# Designing an antibody against ThiS

The target is ThiS from Lactobacillaceae, a small sulfur carrier protein. Its site spans several strands and adjoining loops, mixing hydrophobic and polar side chains.

Target: MINVNGEQVDQMVGKTLTDLLKVKTDMMQNVVVELNGEIIHRDQLDTKILVENDHVELISFVGGG

Starting antibody Fv: VH: QVQLVQSGAEVKKPGESLKISCKGSGYTFTSYSLGWVRQKPGKGLEWVGIIYPDSGYTRYSPSFQGLVTFSADKSSSTAYLQWSSLQASDTAIYYCARISRLDGVIRLDVWGQGTTVTVSS VL: QSVLTQPPSASGTPGQRVTISCSGGSSNIGLLGVNWYQQLPATAPKLLIYNNNKRASGVSDRFSGSKSGTSASLAISGLQSVDEADYFCAAKDISQSLTLFGGGTKLTVL

Predicted structure:
Amino acid sequence: MINVNGEQVDQMVGKTLTDLLKVKTDMMQNVVVELNGEIIHRDQLDTKILVENDHVELISFVGGG
Amino acid sequence: QVQLVQSGAEVKKPGESLKISCKGSGYTFTSYSLGWVRQKPGKGLEWVGIIYPDSGYTRYSPSFQGLVTFSADKSSSTAYLQWSSLQASDTAIYYCARISRLDGVIRLDVWGQGTTVTVSS
Amino acid sequence: QSVLTQPPSASGTPGQRVTISCSGGSSNIGLLGVNWYQQLPATAPKLLIYNNNKRASGVSDRFSGSKSGTSASLAISGLQSVDEADYFCAAKDISQSLTLFGGGTKLTVL
């Protein structure tokens, strides 16, 4: 189990952050990914393997008013 | 009602150790991360860092790396901030705050009342 | 470290509208949402506005927020003496992986 935006998510341990984005959102290009407090840049998403109890924060881009 | 209740004020001398607490209630403690914020006398707010209570993962602001340690006890819903060797410059109010991430938006939605730490000879 | 810039003070009279600015950069305000916190005298900060323009629960609609580019603004309409407080903007900075605060604005009413 991992935590994504405060929700428990199963079947993601051993998968990449890219794999997670394919499951959780159609808006992969419109989020910033934070893993355990660290911003993970787009070119590193494929290299980050999720482990038990990881905290992933999918932070939406926010348009100005 | 969601609350963060912090331990009482501390008066210390340079070189002493200290551990202060922040107890969460009214919510699932392990579902939120917790931030620590410092406010020196007459100054603004400074980010100290974050802890994820269920995993124990921490990330410190560079200014605080190596100077403080966060920990959490899931069974008591309590987070801790500690120093191994206080300095006079650590004199401040220390707040804990719950980090909400609802809708992919980060905010400090609930704050503790603060713990005043005074370090003087 | 604060990298968000706020005026150190602001003032107004009861009933007036006042604004408090917050200036940042492309890796924080220019990308992610801005939050505003109110700190009444001798109290803990309280969330007022999040994600640029959303009011936190229980916050009067006299408070509003906006963002344009790398700058944000908090507006207070119908100013009241109870609004006298310090106001802080905050934003996540993706280059540092940190939350940044502004230096704070002390609002004086009257």
């Amino acid at each position: 189990m991992i935590n994504v935006n405060g929700e428990q998510v199963d079947q993601m341990v051993g998968k990449t952050l890219t794999d997670l984005l394919k499951v959780k959102t159609d808006m992969m290009q419109n989020v910033v990914v934070e893993l355990n407090g660290e911003i993970i840049h787009r070119d590193q998403l494929d290299t980050k393997i999720l482990v038990e109890n990881d905290h992933v924060e999918l932070i939406s881009f926010v348009g100005g008013g | 009602q969601v609350q963060l209740v912090q331990s009482g004020a501390e008066v210390k001398k340079p070189g002493e150790s200290l551990k202060i607490s922040c107890k969460g209630s009214g919510y699932t403690f392990t579902s939120y991360s917790l931030g620590w914020v410092r406010q020196k006398p007459g100054k603004g707010l400074e980010w100290v860092g974050i802890i994820y209570p269920d995993s124990g993962y921490t990330r410190y602001s560079p200014s605080f790396q190596g100077l403080v340690t966060f920990s959490a006890d899931k069974s008591s819903s309590t987070a801790y901030l500690q120093w191994s060797s206080l300095q006079a410059s650590d004199t401040a109010i220390y707040y804990c705050a719950r980090i909400s991430r609802l809708d992919g938006v980060i905010r400090l939605d609930v704050w503790g009342q603060g713990t005043t730490v005074t370090v003087s000879s | 470290q604060s990298v968000l810039t706020q005026p150190p003070s602001a003032s107004g009279t009861p009933g007036q509208r006042v604004t408090i600015s917050c200036s940042g950069g492309s890796s924080n305000i220019g990308l992610l949402g801005v939050n505003w916190y109110q700190q009444l005298p001798a109290t803990a900060p309280k969330l007022l506005i999040y994600n640029n323009n959303k009011r936190a629960s229980g916050v009067s609609d006299r408070f509003s927020g906006s963002k344009s580019g790398t700058s944000a603004s908090l507006a207070i309409s119908g100013l009241q003496s109870v609004d006298e407080a310090d106001y802080f903007c905050a934003a996540k900075d993706i280059s540092q992986s940190l939350t940044l605060f502004g230096g704070g604005t002390k609002l004086t009413v009257l």

All structures and binding changes here come from computation, not measurement. Numbering is sequential along each chain. Each round makes replacements in the parent sequence, the best design so far.

## CDR-H2 and the VL loops

Q: In round 1, would VH D54E + VL N51D bind more weakly than the parent sequence, or more strongly?

A: More weakly, by prediction. VH D54 hydrogen-bonds to target H55, and VL N51 rests against target V62. A longer acid or a new charge might disturb these contacts, but the variant has no reliable pose to inspect.

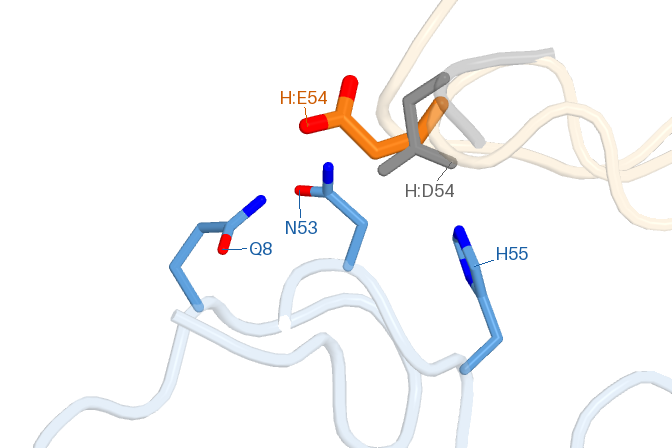
VH D54E overlaid on the parent pose near target Q8, N53 and H55, with old side chains gray, new ones orange and target residues blue. Only one of the repeated predictions is pictured each time, with dashes for its possible hydrogen bonds; only those that persist from model to model count as bonds in the text.

Q: Does round 2, VH Y52A + VH R59Q + VL N51M, favor binding?

A: It is predicted to disfavor it. VH Y52 lies against target N36, G37 and H55, and both it and VH R59 hydrogen-bond to the target G37 backbone. Shorter side chains plausibly lose that reach.

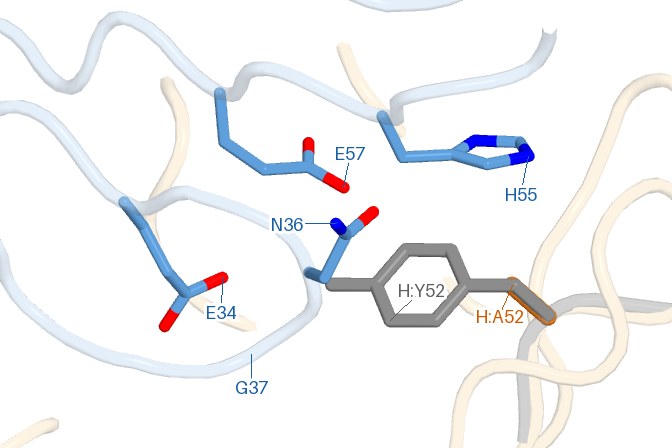
VH Y52A overlaid on the parent pose near target N36, G37 and H55.

Q: Should round 3's VH S33D + VL L31R + VL K92R be kept?

A: No; they seem to undermine modelled binding. VL L31 meets target F61, a hydrophobic partner that may suit arginine less. VL K92R preserves the charge that pairs with target E34 but changes its shape. VH S33 has no steady contact.

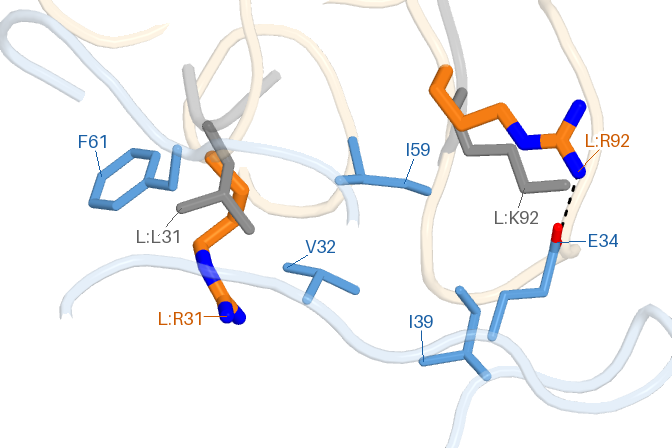
VL L31R + VL K92R near target E34, I59 and F61.

## CDR-H2 alongside CDR-H3

Q: Where does round 4, VH D54E + VH V105G, stand against the parent sequence?

A: Behind it in predicted binding. The acid bonded to target H55 again lengthens. VH V105 makes no lasting contact, though glycine could loosen its loop.

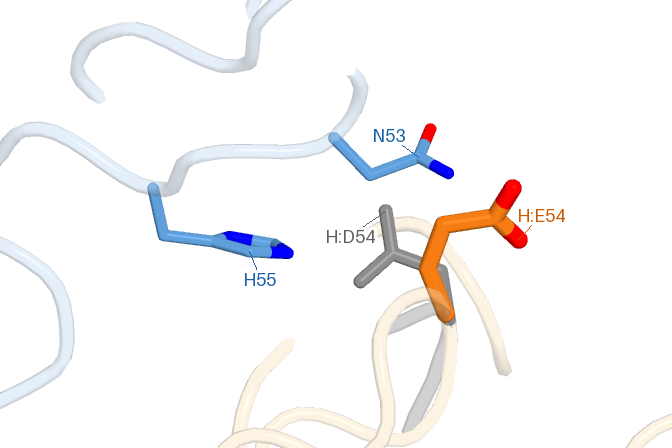
VH D54E overlaid on the parent pose near target N53 and H55.

Q: Would round 5, VH S55E + VH I106L + VL L31K, bind more weakly or more strongly?

A: More weakly, the prediction suggests. VH S55 only grazes target N53 and H55, whereas VH I106 and VL L31 cover target I59 and F61. Reshaping one hydrophobic contact and charging another may be costly.

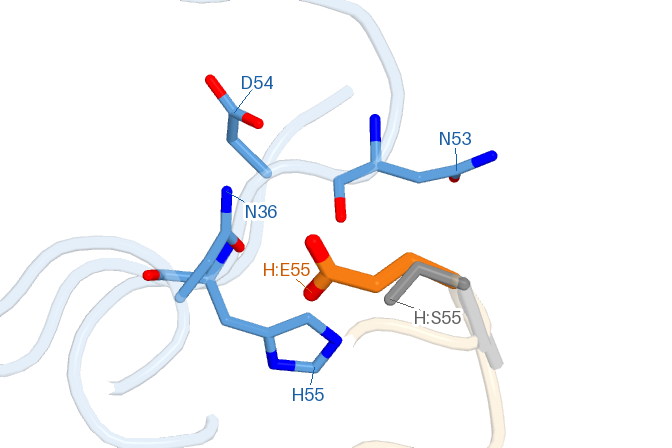
VH S55E overlaid on the parent pose near target N53, D54 and H55.

Q: How does round 6, VH S55D + VH V105G, affect binding?

A: Unfavorably, as computed. Neither original residue makes a firm contact, so lost contacts do not explain the result.

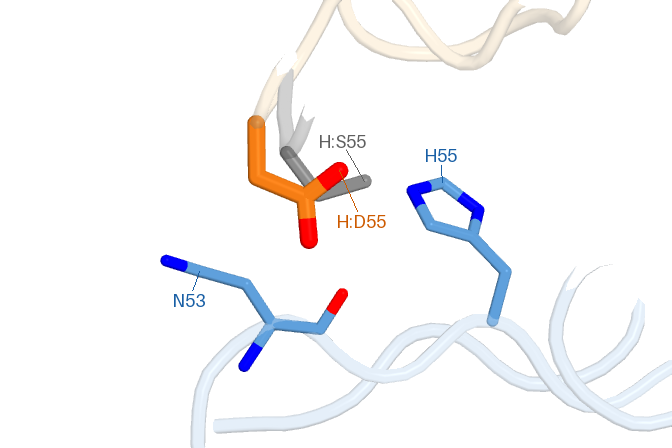
VH S55D overlaid on the parent pose near target N53 and H55.

Q: Should round 7's VH Y52R + VH I106V go forward?

A: No; predicted binding falls. Arginine lacks the ring that VH Y52 sets against the target, and valine offers target I59 less surface. Either could matter.

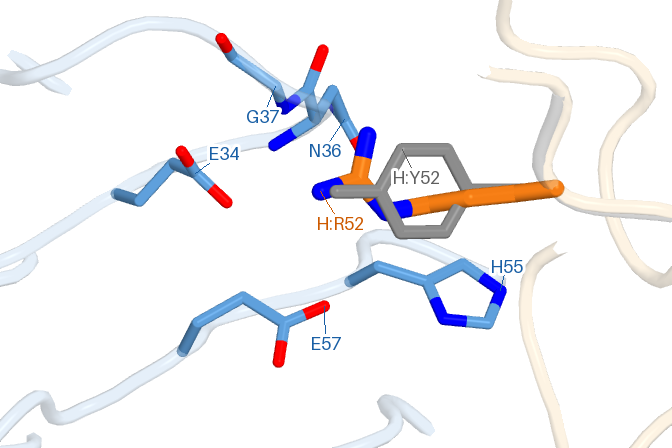
VH Y52R overlaid on the parent pose near target N36, G37 and H55.

Q: Where does round 8, VH D54E + VH S55D, stand?

A: Ahead in predicted binding, so it becomes the parent sequence. VH D55 takes over the hydrogen bond to target H55, while the longer VH E54 lies against target Q8.

Their neighbors shift too. VH Y52 gains target N3 but loses target N36 and its bond to target G37. VH Y57 moves from target N36 to H55, and VL K92 gains target I59. Both replacements appeared separately in weaker variants, so they may work as a pair, although those variants carried other changes.

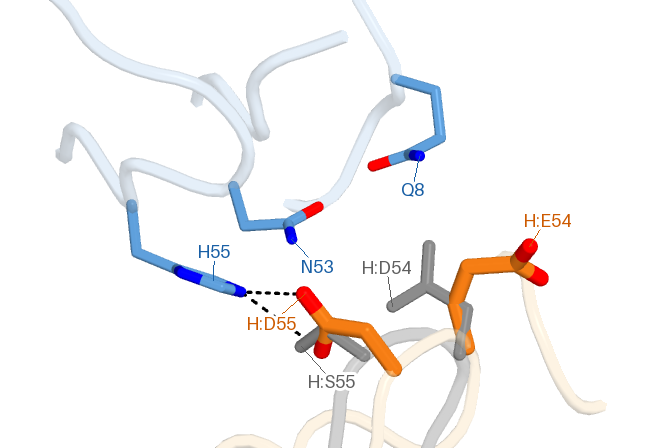
VH D54E + VH S55D near target Q8, N53 and H55, with the old binder overlaid on the new pose.

## Around target H55, E57 and F61

Q: Would round 9, VH Y57L + VH R101Q + VL N51Y, bind more weakly or more strongly?

A: Far more weakly, by prediction. VH R101 forms a salt bridge with target E57, which neutral glutamine cannot do, and VH Y57L removes a ring from target H55. VL N51 now has no stable contact.

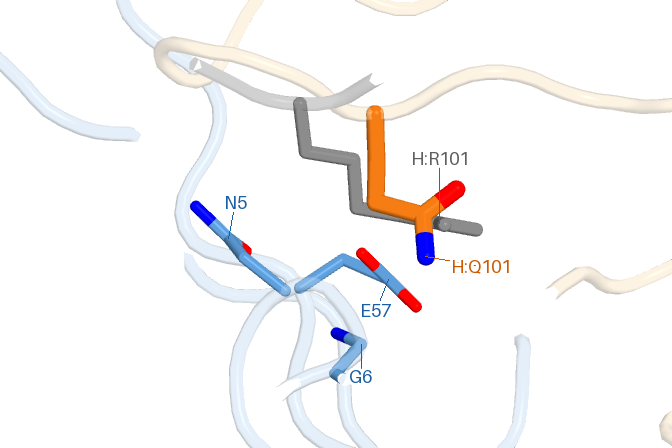
VH R101Q near target N5, G6 and E57.

Q: Does round 10, VH Y57W + VL L31W, favor binding?

A: It strongly disfavors modelled binding. The original residues already fit against target H55 and F61, respectively, and VL L31 shares a backbone hydrogen bond with target V62. Tryptophan may be too bulky, though no trustworthy pose confirms this.

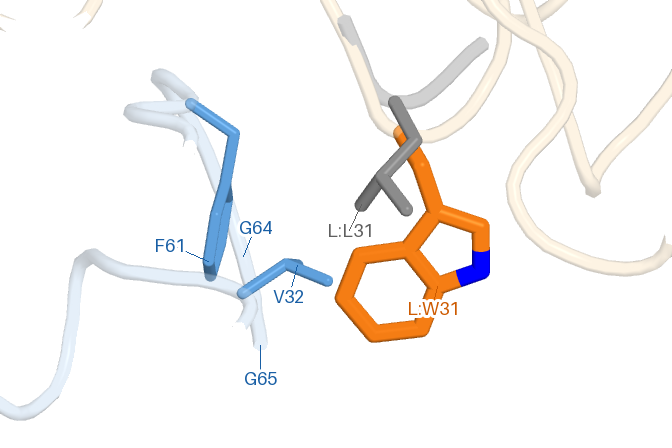
VL L31W near target V32, F61, G64 and G65.

Q: Should round 11's VH Y57E + VH D103N + VL S97R be kept?

A: No; predicted binding drops sharply. Small VL S97 hydrogen-bonds to target E34 and the G37 backbone, where arginine might not fit despite its complementary charge. VH Y57 also loses its ring, and VH D103, bonded to target S60, loses its charge.

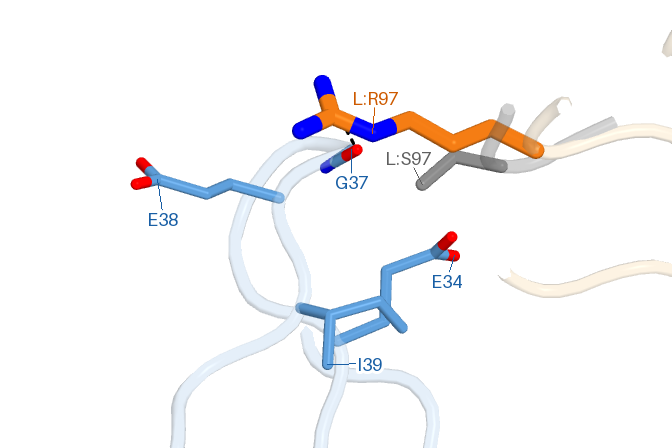
VL S97R near target E34, G37, E38 and I39.

Q: Where does round 12, VH Y52W + VH D55F, stand?

A: Far behind, as computed. Tryptophan lacks the hydroxyl with which VH Y52 probably bonds to target E57, and phenylalanine cannot supply VH D55's hydrogen bond to target H55.

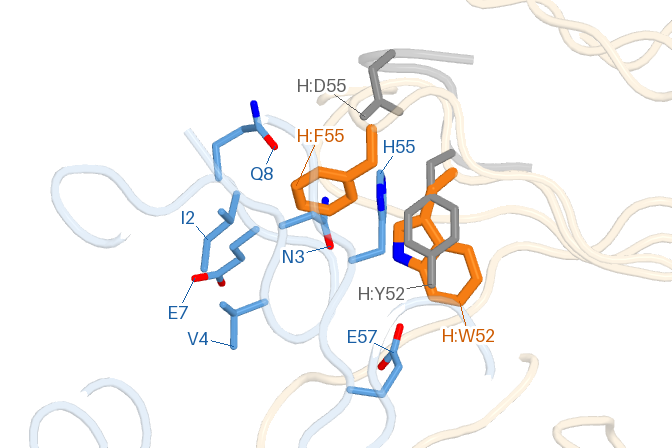
VH Y52W + VH D55F overlaid on the parent pose near target N3, H55 and E57.

Q: Would round 13, VH D55E + VH R59K, bind more weakly or more strongly?

A: Much more weakly, the prediction says. Both charges survive, so geometry is the likelier cause. Glutamate may overshoot target H55, or lysine may sit less well against target G37.

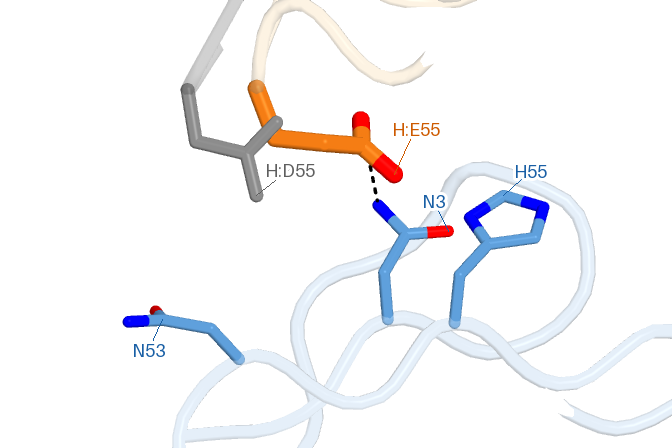
VH D55E near target N3, N53 and H55.

Q: How does round 14, VH R101P + VH I106L + VL L31T, affect binding?

A: Very unfavorably, by prediction. Proline removes the salt bridge to target E57 and may bend CDR-H3. The other replacements alter hydrophobic side chains facing target I59 and F61.

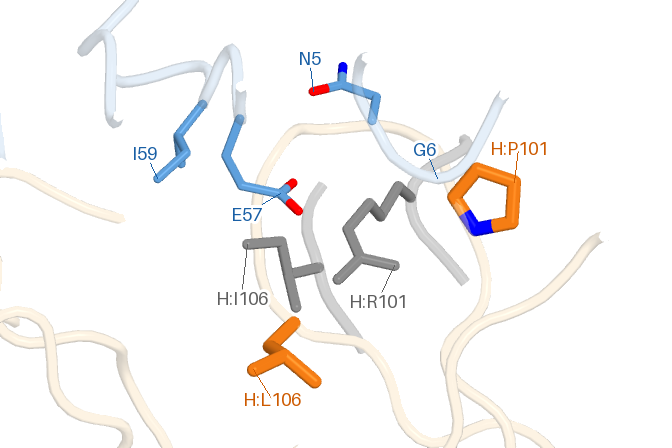
VH R101P + VH I106L overlaid on the parent pose near target N5, E57 and I59.

Q: Should round 15's VH E54L + VH D55S + VH Y57N go forward?

A: No; they seem to weaken modelled binding. They replace the acid beside target Q8 and both an acid and a ring at target H55, so their effects cannot be separated.

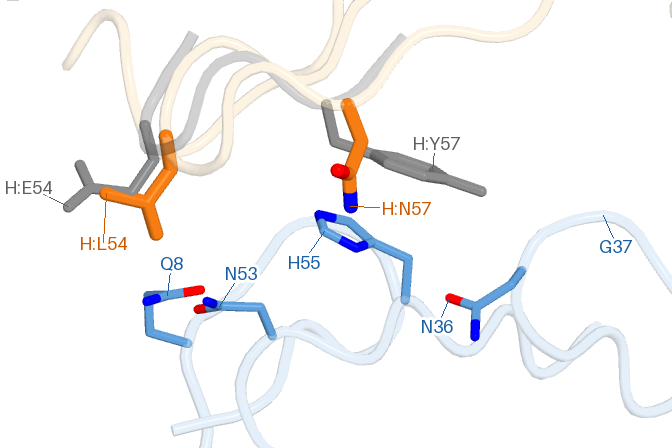
VH Y57N + VH E54L overlaid on the parent pose near target Q8, N36 and H55.

## CDR-H3 and CDR-L2

Q: Where does round 16, VH L102E + VH V105G + VL N51D, stand?

A: Far ahead in predicted binding, and all three are kept. None of the original residues holds a steady contact. Afterward, VH E102 brushes target N5, VH G105 brushes target I59, and VL D51 still has no steady partner.

The larger changes are indirect. VH R101 leaves target N5 and E57 for a salt bridge with target E7, and VH Y52 gains target G6. CDR-H3 may settle differently, but no single replacement earns the credit. VH V105G and VL N51D both appeared in weaker variants earlier, so context seems to matter.

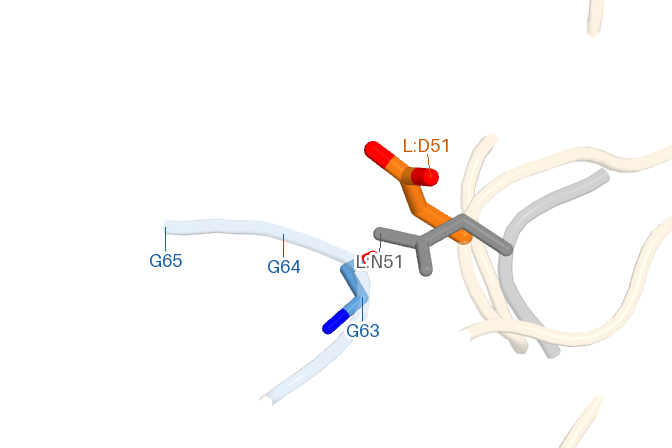
VL N51D near target G63, G64 and G65.

## What ThiS wants from a binder

The best design carries VH D54E + VH S55D + VH L102E + VH V105G + VL N51D. Its predicted binding is far better than the start's, with moderate confidence in the interface.

Final sequence: VH: QVQLVQSGAEVKKPGESLKISCKGSGYTFTSYSLGWVRQKPGKGLEWVGIIYPEDGYTRYSPSFQGLVTFSADKSSSTAYLQWSSLQASDTAIYYCARISREDGGIRLDVWGQGTTVTVSS VL: QSVLTQPPSASGTPGQRVTISCSGGSSNIGLLGVNWYQQLPATAPKLLIYDNNKRASGVSDRFSGSKSGTSASLAISGLQSVDEADYFCAAKDISQSLTLFGGGTKLTVL

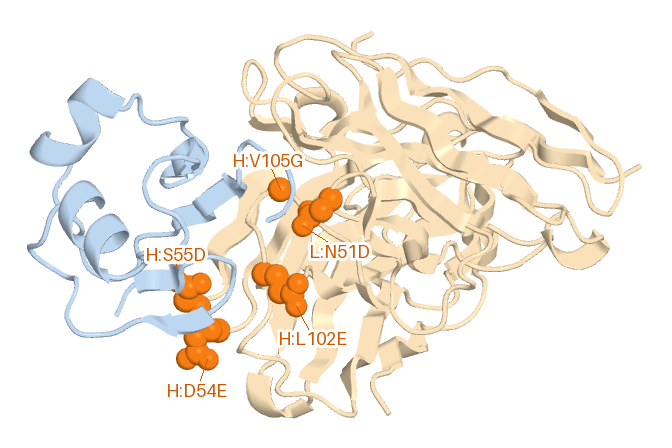
The final complex, with the target pale blue, the binder pale orange and changed side chains as orange spheres.

The predictions favor tyrosines at VH 52 and 57 and a short acid at VH 55 around target H55, with glutamate at VH 54 beside target Q8. They favor positive partners for the target's acids: VH R101 for E7, and VH R59 and VL K92 for E34.

Aliphatic VL L31, L32 and I94 cover target F61, I59 and I39, respectively. VH D103, VH G104 and small VL S97 supply hydrogen bonds to the target backbone.

The predictions discourage replacing those tyrosines, neutralizing VH R101, or putting charge or bulk at VL 31. Because every round combines replacements, these warnings apply most firmly to the combinations tried.